Fitting an antibody to the strands of a DUF4183 protein

A protein surface built largely from strands poses two chemical problems at once. Its hydrophobic side chains offer something to bury, while its polar side chains and free backbone groups need new hydrogen-bond partners wherever water is displaced. Our example is a DUF4183 domain-containing protein from Paenibacillaceae, and our binder is an antibody Fv. All the structures and binding outcomes here come from computation, and none has been measured.

The target sequence is: MYSTGIVTNTRDTGTAATNVVLNVHNTNELSLTTIIRIVASVDSDTFYVAYLNGFVTPSGGYEVMTFNIAGNVAYEVQLLFDLTTNDGTLPALVSVYGIDEFGNPSVNQGFAPGDLYLSTQDFSL

The starting antibody is: VH: EVQLVQSGAEVKKPGSSVKVSCKASGGILSYHTVSWVRQAPGQGLEWMGAIMASLGRINYAQKFQGRVTITADESTSTAYMELSSLRSEDTAVYYCARQGNNGNAFAYWGQGTLVTVSS VL: NFMLTQPHSVSESPGKTVTISCTRSSGSIGRPGLQWYQQRPGSAPTTVIYEASKRPSGVPDRFSGSIDSSSNSASLTISGLKTEDEADYYCQSDDDNPTIAVFGGGTKLTVL

Here is the predicted structure of the unmutated complex.
């Protein structure tokens, strides 16, 4: 499982990001199945599963998915792939970004392919 | 385009079981949540349960726990709902619905299957 | 475990604006997994709003969704009301697990 870790989404008023964008560029010769789980919190005390989605990206293909997280002061993006690597590197070029209500990237909510942490745990709930 | 096609209407006696099928065309079901939702005559929508086959996740509404069984056959892209110990109040239209690629909405709905339970 | 409460019926004249409410009994309505479905007689439901305020392709922009955290409620607003908007409308949200869905009781919209 790959994860952003918990992302603080606070701002002076409201939340910093209103949406999270998942980008997948499948550089493999095989089709790639991605399962995304987004956990979120409205109060930083209790986390709930906001999304659990799956999709396939064809070989050489691109997918861009957007998930509304407005009103949540914290979130974590978790990714599971049906392809594995021996060294824990991502099986595709993957990035995650928080974007605000104007579509601009939120400060410190950008995760390039090398920024995702490989956890030994799969989805725990 | 994803289409969900359900099995035809059924007339059942009290105490029997019904199994409704939901076949996808133009898409795969196994990594999407497929829900079963029923609607009794003149009544609202009632969620019965769901399956996400790729993760082995199956959840049932408490009301139907012990009477409903939801399964999927990945090789045929078909989901099934079986309701046992049928009663007259189980007379309803039964829908299958699949989530989209992102978000939790039921993006695709089957045409519905009327199940009539009468003596 | 929570409930979504909707008015049983609403009515309004063509060209006017109607708002249908959906109130959550426990837990925050500010969760983004709130949907609105339209169901015409004899038909399967169709999505008109998802993720609180997003419209699927093909849904007119006169349909809008909003959240009010202070009243713990969501609203579906239909402006420029047309006779074809006469239908049943259901809100739906997930429990703390997006494979467990909860529907509101439904609202019958009459266009007079």

Residues are numbered sequentially along each chain, without an antibody numbering scheme. Each variant is made from, and compared with, the parent sequence, meaning the best design so far.

We begin with heavy-chain N102D and light-chain S28H. The asparagine lies against target M65 and hydrogen-bonds to the backbone of target T66, while the serine meets target V42. Predicted affinity is about the same, so the parent sequence stays. The histidine still meets V42, but the aspartate loses the backbone bond, which suggests that this bond is dispensable here.

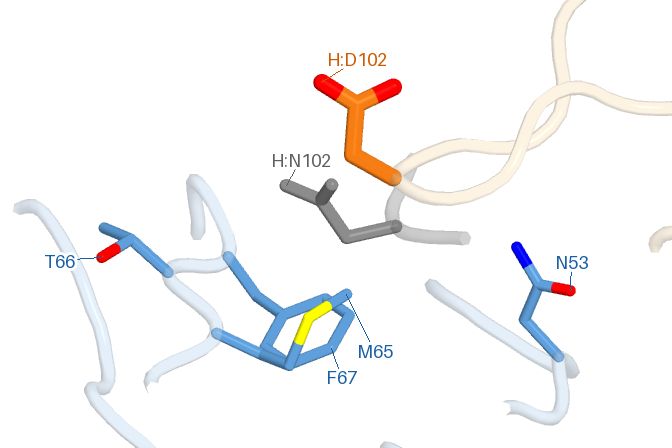
Heavy-chain N102D, with the old side chain in gray, the new one in orange, and target N53, M65, T66 and F67 in blue. Dashes in these pictures mark polar contacts in a single prediction; the description keeps to bonds found in a majority of the models.

Heavy-chain R57S shortens an arginine that rests on target L52. The variant ranks level with the parent sequence and is set aside. Serine makes no lasting contact, so the arginine's packing probably contributes little.

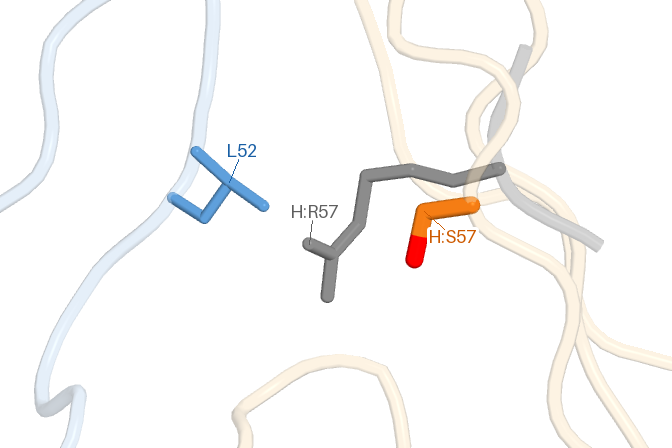
Heavy-chain R57S beside target L52.

In the same loop, heavy-chain S54K replaces a serine that only grazes target I35. Predicted binding is essentially unchanged, and serine stays. Lysine also just grazes I35, apparently having room for its length and charge without finding a partner.

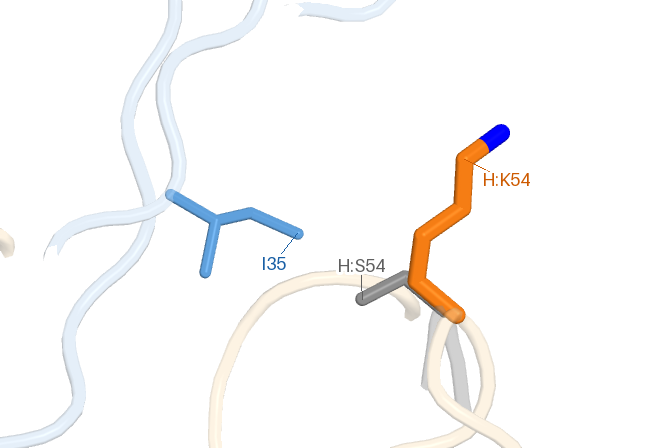
Heavy-chain S54K near target I35.

Now take heavy-chain Y31N/S54D. The tyrosine covers target T33, G54 and V56, and the serine is the one beside target I35. This pair is predicted to bind more weakly and is dropped. The asparagine makes a backbone hydrogen bond with G54 but packs only against T33, while the aspartate skims T33 and I35. Lost aromatic surface is a plausible cause, though the new negative charge may share the blame.

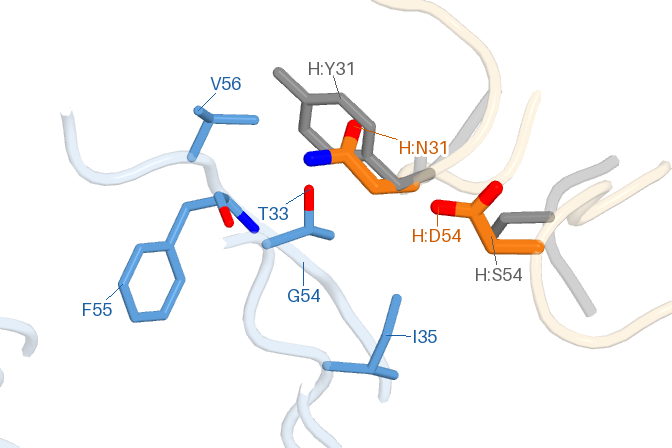
Heavy-chain Y31N/S54D with target T33, I35, G54, F55 and V56.

Heavy-chain N102I comes with light-chain P32F. The asparagine contacts target M65 and T66, and the proline sits against target Y48. Predicted affinity falls sharply, and the antibody can no longer be placed reliably on the target. Phenylalanine may crowd Y48 or reshape the loop, but we have no contacts to check and cannot separate the two changes.

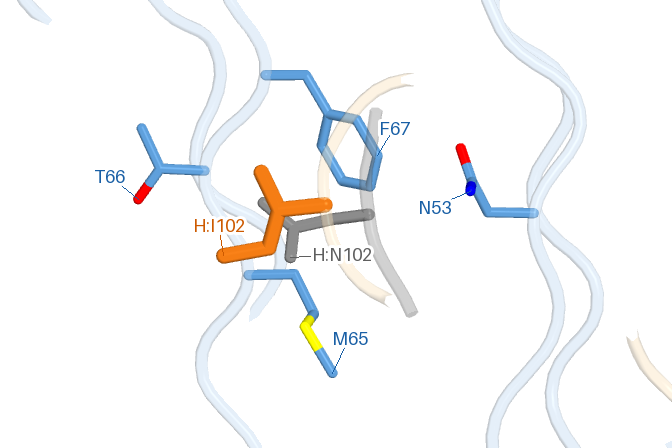
Heavy-chain N102I, overlaid on the parent structure, with target N53, M65, T66 and F67.

Consider heavy-chain M52H/N104W. The methionine presses on target L52 and N53, while the asparagine touches target Y51 and bonds to the backbone of target A50. The variant ranks far lower, with no dependable model of the complex. Tryptophan could be too large for a close polar contact, and histidine could be a poor substitute for a flexible hydrophobic chain.

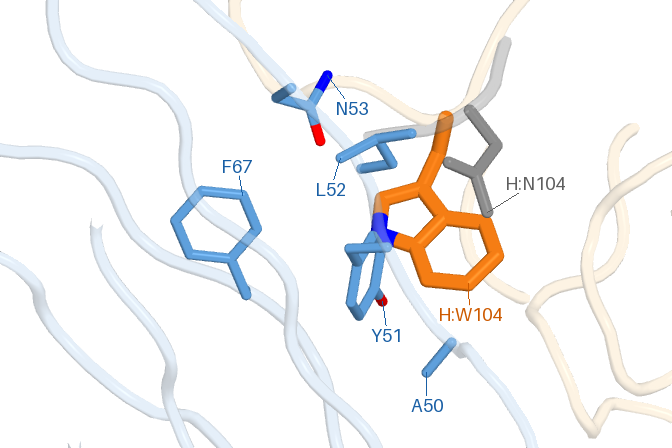
Heavy-chain N104W, overlaid on the parent structure, among target A50, Y51, L52, N53 and F67.

Light-chain E51Y replaces a glutamate that both packs against and hydrogen-bonds with target Y51 and N68. This single change is expected to reduce affinity greatly. The binding geometry becomes uncertain, but a reasonable inference is that a bulky ring cannot reproduce the bonds of a compact carboxylate.

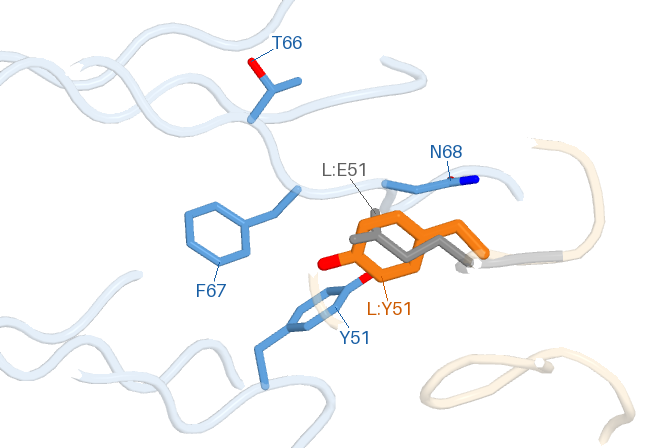
Light-chain E51Y, overlaid on the parent structure, with target Y51, T66, F67 and N68.

Light-chain G30A adds a methyl group to a glycine that brushes target A70 and N72. The result is inferior by the score. Alanine has no steady contact, and light-chain E51 loses its backbone-mediated bonds with target N68. Perhaps the loop needs a conformation that glycine adopts more easily.

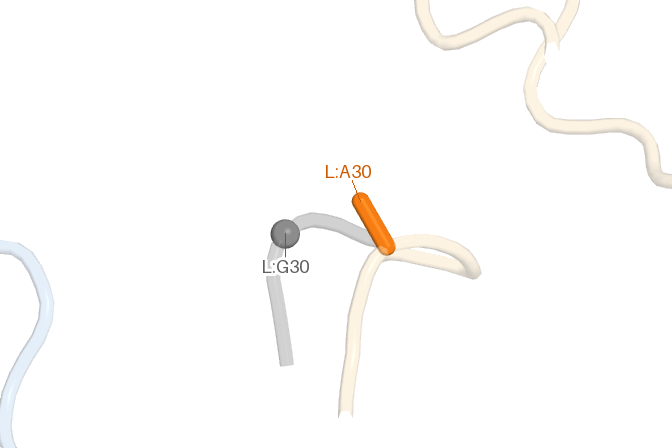
A close view of light-chain G30A.

Light-chain R31F/D96I alters two residues that lean on target Y48, with the aspartate also pairing its backbone with that of target V49. The variant is predicted to bind much more weakly, and no trustworthy arrangement emerges. Adding hydrophobic groups around an aromatic residue seems insufficient, although either change could be responsible. Our parent sequence is still the starting antibody.

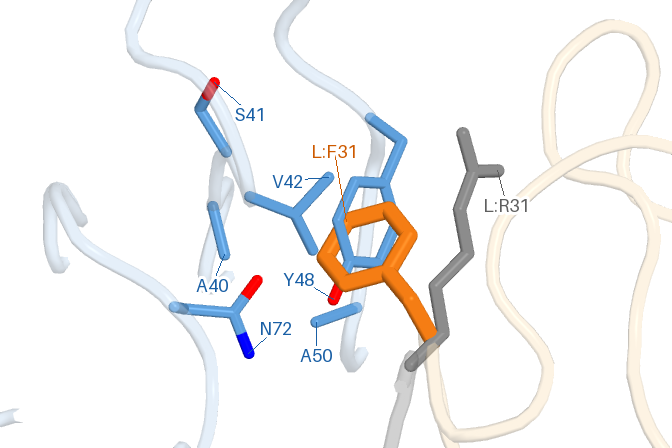
Light-chain R31F, overlaid on the parent structure, near target V42, Y48, A50 and N72.

Next, heavy-chain G103N joins light-chain K54Y. The glycine's backbone hydrogen-bonds to target N53, and the lysine bonds to target N19. Predicted affinity rises, and both changes enter the parent sequence. The asparagine keeps the backbone bond, the tyrosine lightly touches target N68, and the N19 bond disappears along with some contacts elsewhere. These contacts do not explain the gain, and neither change can claim it alone.

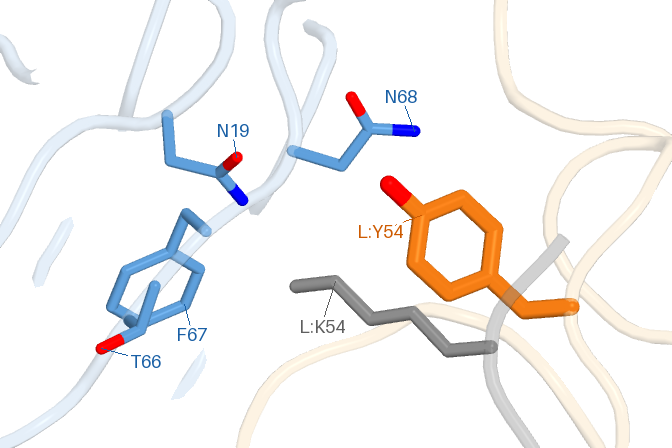
Light-chain K54Y with target N19, T66, F67 and N68.

Heavy-chain N101Y enlarges a residue that now only skims target N53 and M65. It ranks far below the parent sequence and is discarded. Yet the tyrosine packs against M65 and hydrogen-bonds to target E63. The contacts leave the loss unexplained, though fitting the ring might strain the loop.

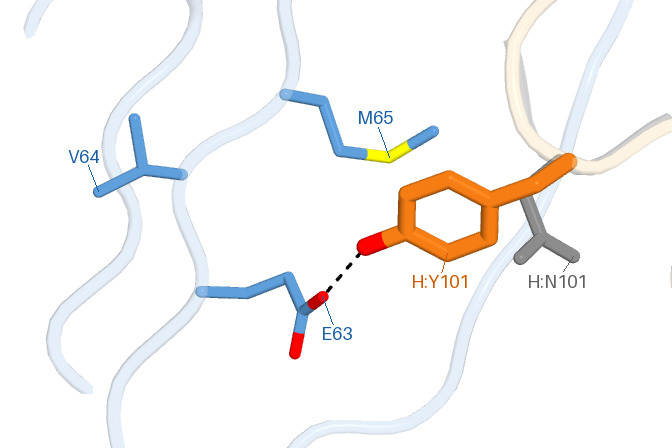
Heavy-chain N101Y beside target E63, V64 and M65.

Heavy-chain N101D changes that same asparagine, while light-chain Y54K restores lysine where tyrosine brushes target N68. Predicted affinity holds about steady, and neither change is kept. The aspartate's backbone bonds to target N53, and the lysine just reaches N68. This hints that the earlier gain does not require the tyrosine, unless the aspartate compensates for its removal.

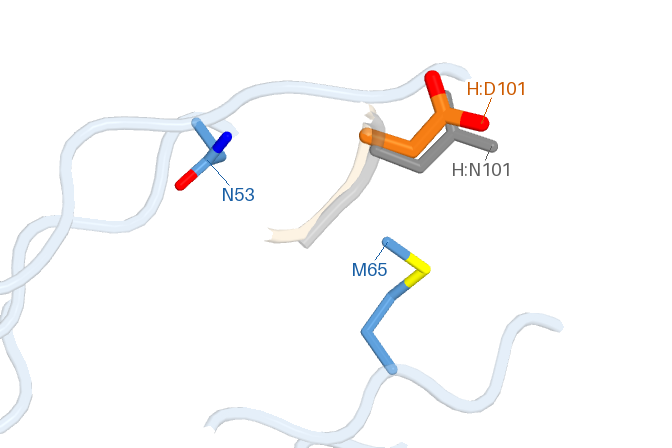
Heavy-chain N101D with target N53 and M65.

In heavy-chain S54D/G100L, the serine is at the edge of target I35 and the glycine bonds through its backbone to target N53. A large drop in affinity is predicted. Both contacts survive, but heavy-chain Y31 and Q99 lose their bonds to the backbone of target G54 and L52, respectively. Leucine may push its neighbors out of register, although S54D appears in another weaker variant and cannot be cleared.

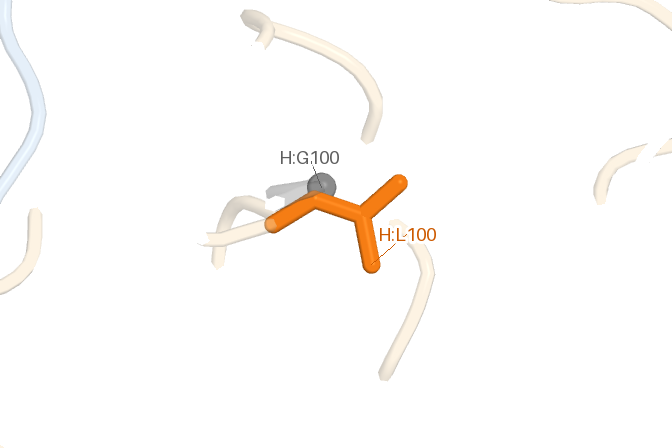
A close view of heavy-chain G100L.

Heavy-chain N103L is paired with light-chain E51M. The asparagine's backbone bonds to target N53, and the glutamate bonds to target Y51 and N68. By the score this variant is far inferior, and its placement is unresolved. Losing the carboxylate would fit what we saw with light-chain E51Y, but the leucine may also cost something.

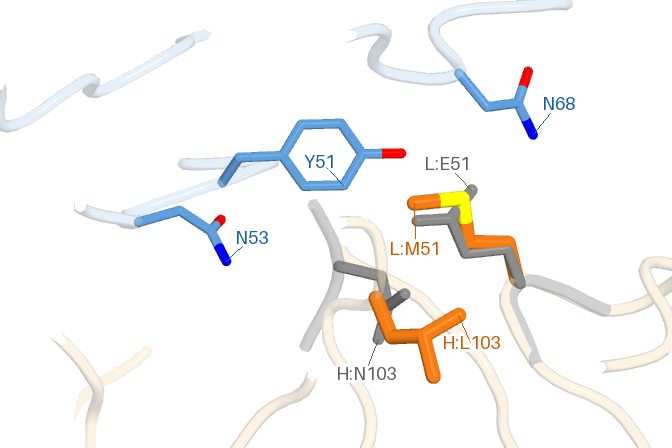
Light-chain E51M and heavy-chain N103L, overlaid on the parent structure, with target Y51, N53 and N68.

Light-chain P98L replaces a proline that touches target V49, Y51 and L52 in the starting model but has no stable contact in the current one. The variant is predicted to bind more tightly and becomes the parent sequence. Leucine packs against that same patch, and heavy-chain H32 gains a hydrogen bond to target N53. The longer hydrophobic side chain probably fills space that proline leaves open.

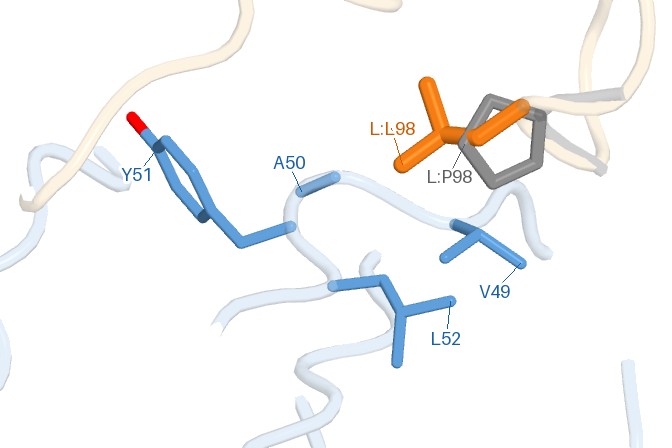
Light-chain P98L with target V49, A50, Y51 and L52.

Heavy-chain Q99W arrives with light-chain L98I. The glutamine bonds to the backbone of target L52 and rests on target N53, while the leucine covers the patch we just saw. The pair is expected to reduce affinity and is not retained. Tryptophan touches L52 without the hydrogen bond, and isoleucine keeps target V49 and L52 but misses Y51. Either loss could account for the result.

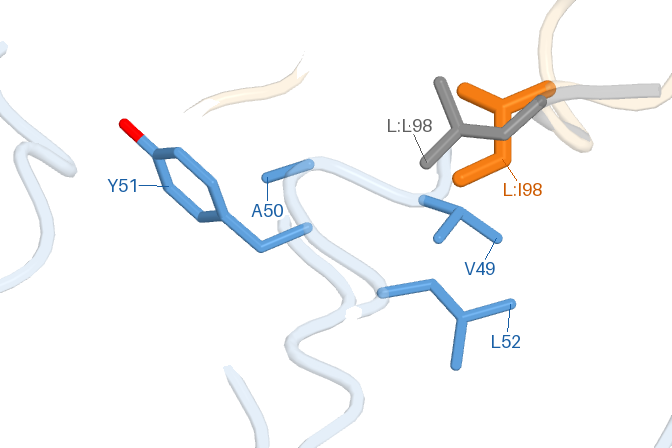
Light-chain L98I with target V49, A50, Y51 and L52.

Heavy-chain Y31W and light-chain Y54I replace two tyrosines. The first spans target T33, G54, F55 and V56, and the second now packs against and hydrogen-bonds to target N68. The ranking hardly moves, so the parent sequence stands. Tryptophan preserves the first tyrosine's contacts, including its backbone bond to G54, while isoleucine scarcely reaches N68. Either ring seems to serve at the first site, and the second appears tolerant, though opposing effects could cancel.

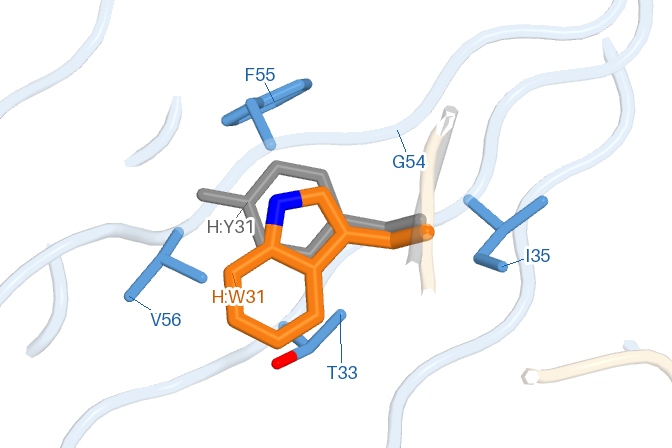
Heavy-chain Y31W with target T33, I35, G54, F55 and V56.

The best design overall therefore carries heavy-chain G103N and light-chain K54Y/P98L. It ranks far higher than the starting antibody, and its interface is modelled with confidence.

Its sequence is: VH: EVQLVQSGAEVKKPGSSVKVSCKASGGILSYHTVSWVRQAPGQGLEWMGAIMASLGRINYAQKFQGRVTITADESTSTAYMELSSLRSEDTAVYYCARQGNNNNAFAYWGQGTLVTVSS VL: NFMLTQPHSVSESPGKTVTISCTRSSGSIGRPGLQWYQQRPGSAPTTVIYEASYRPSGVPDRFSGSIDSSSNSASLTISGLKTEDEADYYCQSDDDNLTIAVFGGGTKLTVL

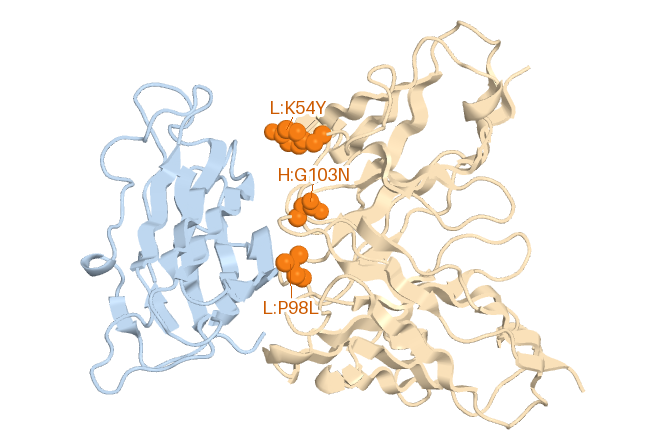
The whole final complex, with the target in pale blue, the antibody in pale orange, and side chains that differ from the start as orange spheres.

So what does this target want? The predictions favor hydrophobic cover over its strand surface. The clearest case is leucine at light-chain 98, reaching target V49, Y51 and L52. Heavy-chain M52 and L55 cover target I35 and L52, and an aromatic ring at heavy-chain 31 appears to suit the patch around target G54.

They also favor polar partners alongside that packing, above all glutamate at light-chain 51, bonded to target Y51. Paired changes give less direct support for keeping heavy-chain Q99 and N104 against the target backbone, and light-chain R31, P32 and D96 around target Y48. Heavy-chain N103 and light-chain Y54 are favored as a pair, though the tyrosine looks replaceable.

What the predictions discourage is added bulk where glycines or close polar contacts already fit. They favor keeping glycine at light-chain 30 and probably heavy-chain 100, and a small polar residue at heavy-chain 101. A larger side chain looks most promising where it can reach uncovered hydrophobic surface while leaving the surrounding hydrogen bonds intact.